# An antibody interface on a bacterial CBS domain-containing protein

A glutamate in a surface loop, flanked by a lysine and a proline, marks the site studied here on a bacterial CBS domain-containing protein. Nearby lie strands bearing nonpolar side chains, further loops and a helix. The binder was an antibody Fv, with a heavy chain (HC) and a light chain (LC), each numbered sequentially. All structures and binding outcomes came from a structure prediction model, and none was measured in the laboratory.

Target sequence: MSMKDTVKMALRKEPPAIGLDDSVEAAIEMLVAGCSTALVVMRGRELVGIVTASDLLHSLNRGDKPGTVTVAEVMSPCELITAKGTKSPCVQLDEDESVADALRIMEEAGTNHMLVSGAGGAVKGIAMMIDLLGQAVA

Starting design: VH: EVQLVESGGGLVQPGGSLRLSCAASGFTFSDYRMHWVRQAPGKGLEWVASIDPDDGDTYYADSVKGRFTISADTSKNTAYLQMNSLRAEDTAVYYCARAEPPGFLRILDYWGQGTLVTVSS VL: DIQMTQSPSSLSASVGDRVTITCRASQSIYGNLAWYQQKPGKAPKLLIYSASFLQSGVPSRFSGSRSGTDFTLTISSLQPEDFATYYCQQTYSYPLTFGQGTKVEIK

A model of the two together, with the target as the first chain:
């Protein structure tokens, strides 16, 4: 893969955003409506996690009632506590990361979705494995 | 200390053109998606266009698509709205506004004071 | 396009009153709604984002709530400086759309 093949080329810049307190039912509806497999989870304008179709599937399979269980209860949270006892930002890909490295990171982490940040550190969107695979063969 | 200052409004005949400017200061311009929103006299708010200054990504309202062009010059911290083929219904105060990151939330947290465009024979 | 239907179009109330303004989306927008205040001759000012979150510097007498596609802006105790027009805006998808506005007049 060439240097021109970066995550930025396959980035979903307008990811659907859902709130922490929204139900699993609402998350499923939103994924279906947008033909997407992940949503960005917000507390107001603070990004707090990702919820995936896999997270929602896992919730249903354990018997959760989708109208009553919240996104907060099933999502992959962004909050980390460092060795110094301070919180760190979400683990994210840089938009200039190569497609090859992004796919390797996804494989090693066992995830199909990663947050993507721009130069200022703000989240620009999400990288989906299927979109990166499409870019890798283009 | 955030400032957005619109300029370039005025009186123009139907079919004419104007270019609006929105000069930004007090924040890192390329981090914020920029929007134009207009308000006809005595009427409500209508969204017009947006741009991500970092990569030039744009969206337009159907009512202006093909006639208006939004652009940004990060070296001048300025967004522009080129308005061509102006019609009487384009008469409005034009506000620029910024969307605090992440821009995909589309939350317009700061607005300029606006510039008046009057399209009249 | 998502239509935002705001009610009432105007209201009159006394200082100290509880004021409620409603906004209905034509489709599900989840929590993606903002409220703005606009005083005559001035630009709009953001009050509430993401349906219920108070913007920094906005007095705590303002609050927002959501029930399905119905959204409510509440002013718990109306003050003289709250005389303004209020707009809701869906932030869910382009094109961004606003309600038609609610003018709040003090008796």

## The heavy-chain loops and the target's helix

The first step, HC Asp31Tyr in CDR-H1, was predicted to improve binding. The aspartate had only grazed target Gly120, whereas the tyrosine lay against both Ala119 and Gly120. Such small residues leave the backbone accessible, and a flat ring probably covered it better than a short carboxylate could. The replacement was carried forward.

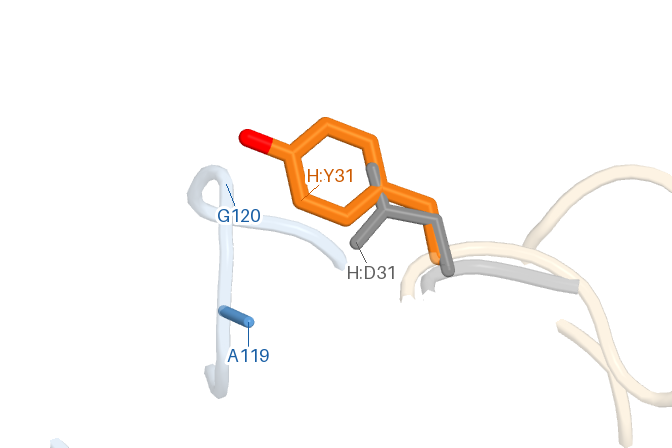
HC Asp31Tyr beside target Ala119 and Gly120, with the old side chain in gray, the new one in orange and target residues in blue. In every panel, a dashed line is a polar contact in that particular model; the text goes by what most predictions agree on, which may be fewer bonds.

HC Arg106Leu, in CDR-H3, was predicted to weaken binding greatly relative to the best design so far. The arginine had formed a salt bridge with target Glu14, while leucine found no lasting contact. Losing the charge pair was the likely cause, and arginine stayed.

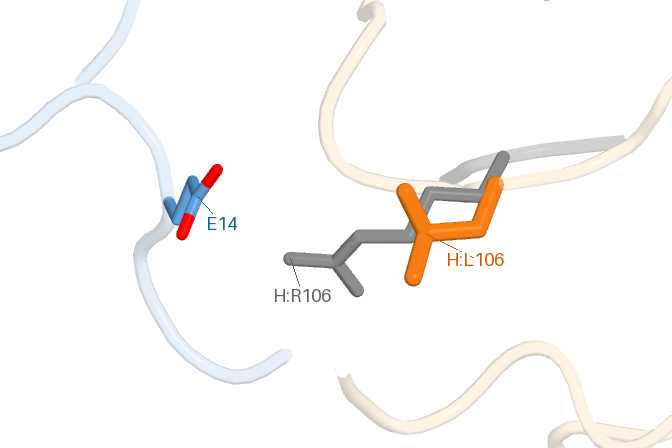
HC Arg106Leu and target Glu14.

In CDR-L1, LC Tyr30His came out behind in the prediction and was dropped. Both rings rested against Ala26 and Met30 in the target's helix, so the contacts did not explain the difference. The smaller, more polar imidazole may have covered this nonpolar patch less well.

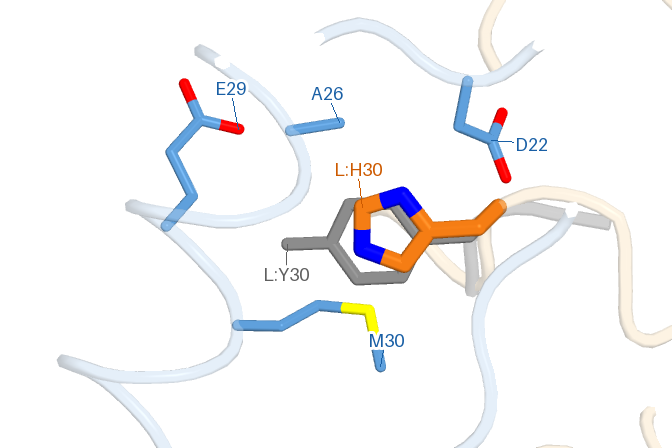
LC Tyr30His with target Asp22, Ala26, Glu29 and Met30.

## CDR-H3 and the neighbouring loops

HC Gly103Asp was expected to enhance affinity and became part of the best design so far. The glycine had made no stable contact, and the aspartate placed a negative charge near target Glu14, which would ordinarily be unfavourable. These contacts offered no explanation, although replacing a flexible glycine might have steadied CDR-H3.

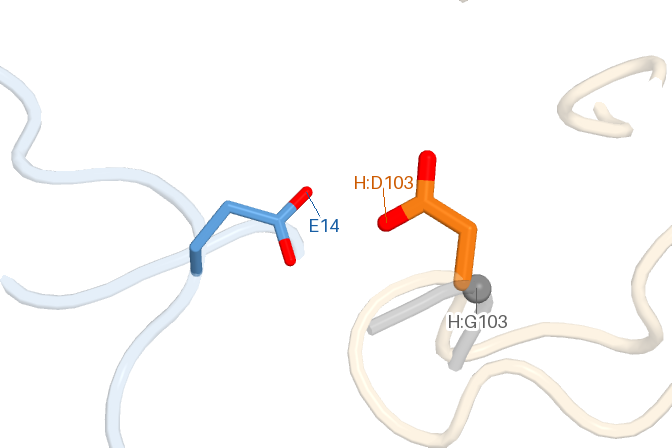
HC Gly103Asp and target Glu14.

At the adjacent position, HC Phe104Leu was predicted to impair binding severely. The phenylalanine had nestled among target Glu14, Pro15, Val40, Val123 and Lys124. Leucine kept the proline and valines but no longer reached Glu14 or Lys124. HC Arg106 gained hydrogen bonds to the target backbone, while HC Asp57 lost a salt bridge with target Lys13. The pocket seemed to need a broad ring, and phenylalanine was retained.

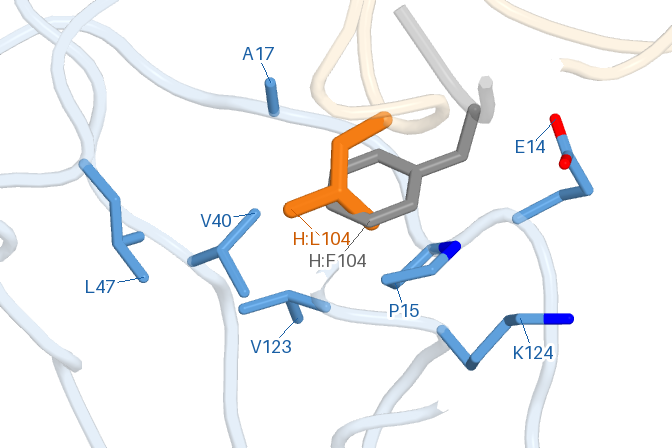
HC Phe104Leu among target Glu14, Pro15, Ala17, Val40, Leu47, Val123 and Lys124.

LC Phe53Tyr, in CDR-L2, left predicted binding essentially unchanged. Either ring lay against target Arg43 and Gly44, and the added hydroxyl found no new partner. The replacement was not adopted.

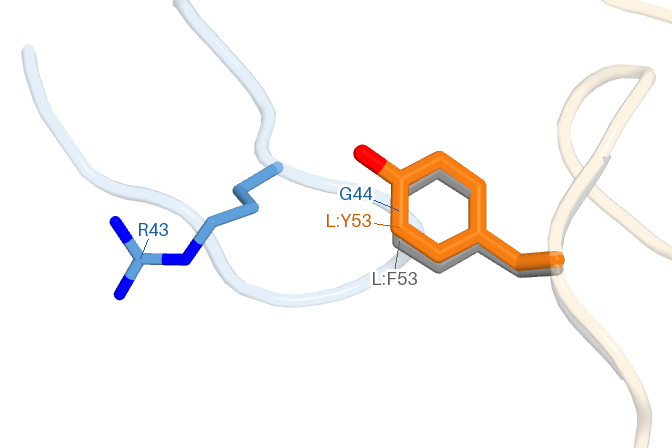
LC Phe53Tyr beside target Arg43 and Gly44.

The next step, HC Arg33His in CDR-H1, was predicted to diminish binding. In the best design so far, this arginine sat near the like charge of target Lys13 but also formed a salt bridge with Glu14. Histidine, shorter and mostly neutral, merely brushed the glutamate. The bridge was apparently worth more than relief from repulsion, even with new contacts made by HC Asp55 and Phe104, so arginine remained.

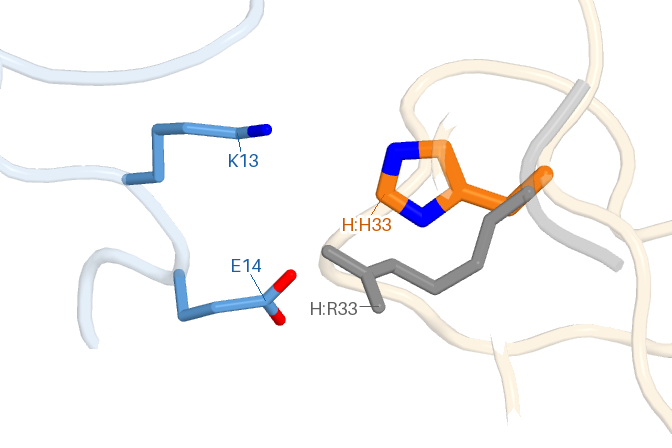
HC Arg33His with target Lys13 and Glu14.

## CDR-L1 and CDR-H1

LC Asn32His was predicted to strengthen binding and was carried forward. The asparagine had hydrogen-bonded to the backbone of target Ala17, and histidine preserved that bond while laying its ring against the same residue. Nearby, HC Phe104 also reached Ala17 and LC Tyr30 gained a hydrogen bond to the backbone of target Met30, although LC Tyr92 lost contact with that methionine. Adding surface without sacrificing the polar bond plausibly produced the benefit.

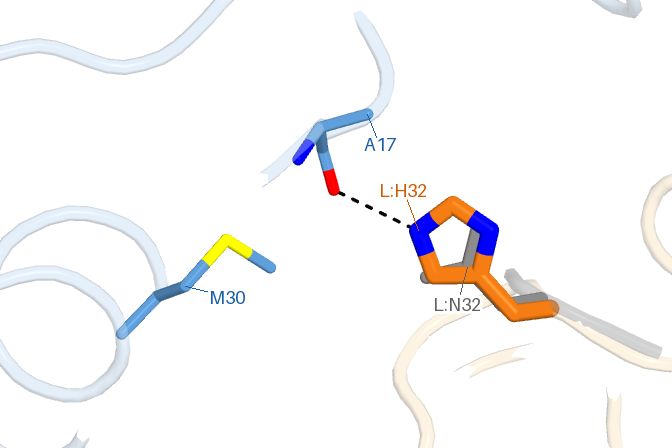
LC Asn32His with target Ala17 and Met30.

With HC Tyr31His, the design came out about level in the prediction, and tyrosine was kept. Histidine covered target Ala119 and Gly120 as tyrosine had, though the bond from LC Tyr30 to target Met30 disappeared. Since aspartate had fared worse than tyrosine, this position appeared to favour a ring without requiring a particular one.

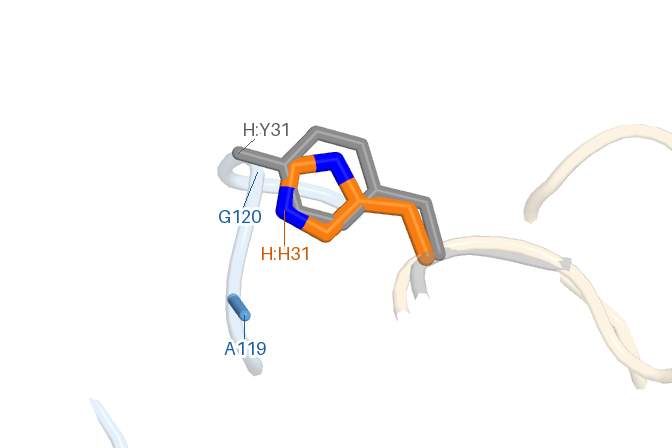
HC Tyr31His beside target Ala119 and Gly120.

## The Glu14 loop and the adjoining strands

HC Asp103Pro was expected to reduce affinity sharply and was discarded. Proline removed the like-charge approach to target Glu14 but made no persistent contact of its own. Elsewhere, HC Tyr59 parted from target Glu14, HC Phe104 from Ala17, and LC Ser50 lost its hydrogen bond to Gly44. Taken with the glycine result, this suggested that the position acted through loop shape, which proline's constrained backbone may have distorted.

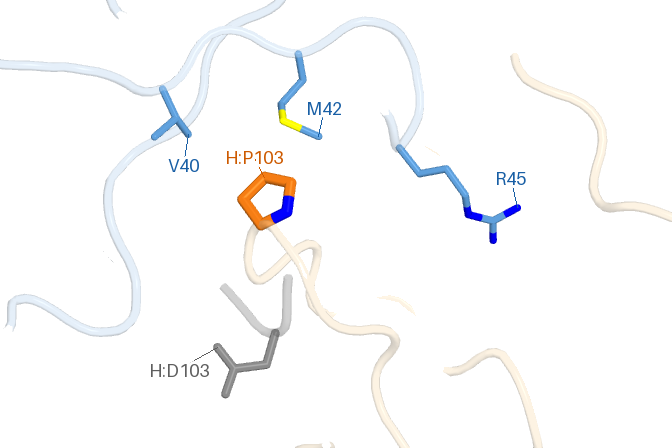
HC Asp103Pro with target Val40, Met42 and Arg45, the old binder superimposed on the new pose.

For HC Arg106Tyr, the prediction was weaker binding. Tyrosine made only glancing contact with target Glu14 in place of the salt bridge, and the bridge from HC Arg33 to that glutamate vanished too. A polar ring seemed a poor substitute for positive charge, and the replacement was set aside.

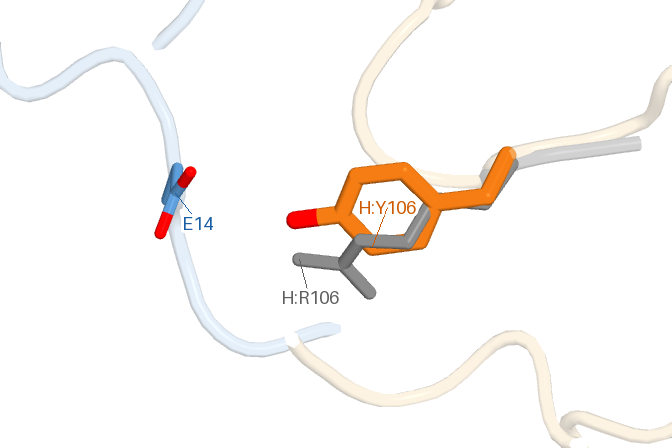
HC Arg106Tyr and target Glu14.

HC Phe104Val fell far behind the best design so far in the prediction and was not kept. By this stage, the phenylalanine touched target Glu14, Pro15, Ala17, Val40, Met42 and Val123. Valine lost Glu14 and Val123, so, like leucine, it was nonpolar but probably too small to span the pocket.

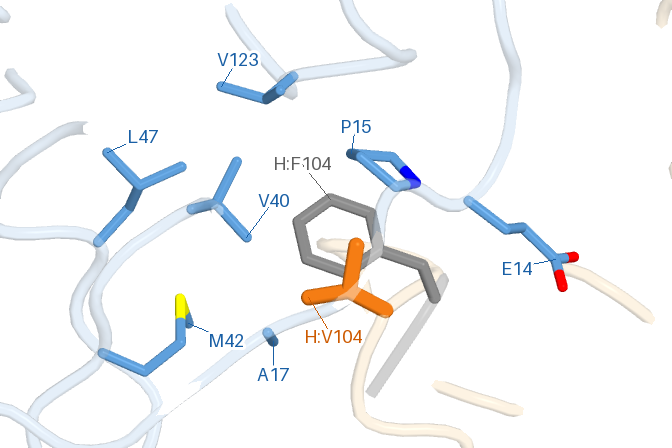
HC Phe104Val among target Glu14, Pro15, Ala17, Val40, Met42, Leu47 and Val123.

In CDR-L3, LC Tyr94Trp made no appreciable difference to predicted affinity. The tyrosine had scarcely reached target Glu14, whereas tryptophan formed a hydrogen bond with it. HC Tyr59 lost its contact with the same glutamate, perhaps cancelling the gain. Tyrosine stayed in place.

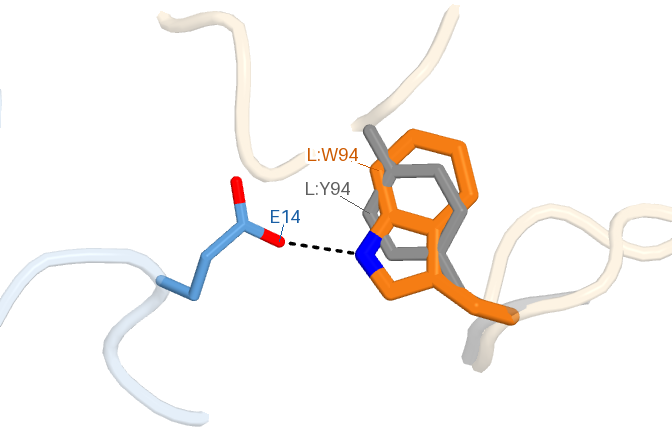
LC Tyr94Trp and target Glu14.

HC Arg106Asn was predicted to impair binding and was dropped. The short, neutral amide only skimmed target Glu14, and salt bridges from HC Asp52 to target Lys124 and from HC Asp54 to target Lys8 were also lost. As with leucine and tyrosine, the missing charge pair was the likeliest reason.

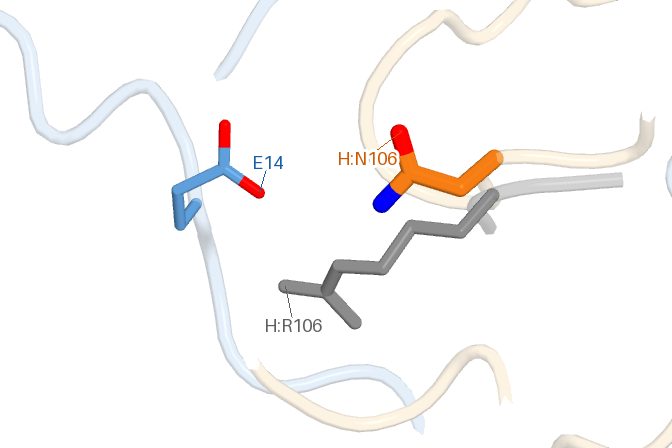
HC Arg106Asn and target Glu14.

HC Phe104His brought a large predicted loss of affinity, so phenylalanine again remained. Histidine held on to target Glu14, Pro15 and Met42 but gave up Ala17, Val40 and Val123, while LC Ser50 separated from target Gly44. Aromatic character alone seemed insufficient, and all the variants at this position pointed to a need for both size and hydrophobicity.

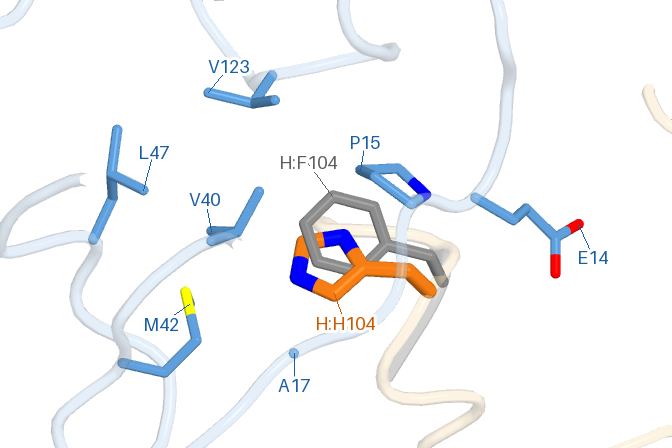
HC Phe104His among target Glu14, Pro15, Ala17, Val40, Met42, Leu47 and Val123.

## What the target wants from a binder

The best design overall combined HC Asp31Tyr/Gly103Asp with LC Asn32His. It came out far ahead of the starting design in the prediction, and its interface was modelled with confidence.

Final design: VH: EVQLVESGGGLVQPGGSLRLSCAASGFTFSYYRMHWVRQAPGKGLEWVASIDPDDGDTYYADSVKGRFTISADTSKNTAYLQMNSLRAEDTAVYYCARAEPPDFLRILDYWGQGTLVTVSS VL: DIQMTQSPSSLSASVGDRVTITCRASQSIYGHLAWYQQKPGKAPKLLIYSASFLQSGVPSRFSGSRSGTDFTLTISSLQPEDFATYYCQQTYSYPLTFGQGTKVEIK

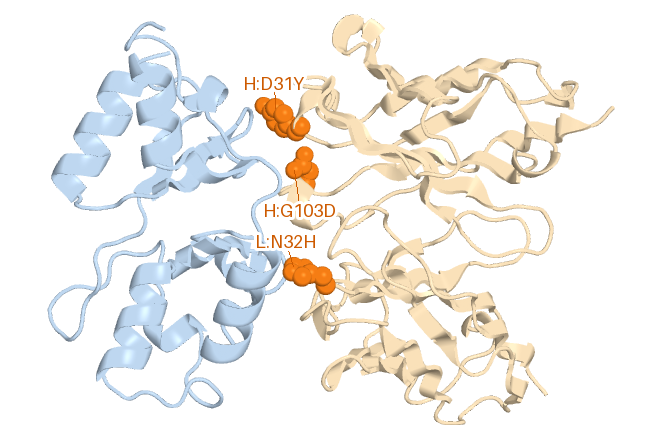
The final complex, with the target in pale blue, the binder in pale orange and side chains that differ from the start as orange spheres.

The predictions favoured an interface built on a large, nonpolar ring at HC 104, filling the pocket around target Pro15, Val40, Met42 and Val123, together with arginines at HC 33 and HC 106 paired with target Glu14. Aspartates in CDR-H2 met target Lys8 and Lys13 as well as Lys124, though they were never varied.

Around this core, the predictions favoured tyrosine or histidine at HC 31 over the target's Ala119 and Gly120, tyrosine at LC 30 against its helix, and histidine at LC 32 to both bond with and cover its Ala17. Aspartate was preferred at HC 103, possibly for structural reasons, while LC 53 and LC 94 tolerated the aromatic exchanges tried. The changes to avoid, on these predictions, were a smaller or more polar side chain at HC 104, loss of either arginine facing Glu14, histidine at LC 30 and proline at HC 103.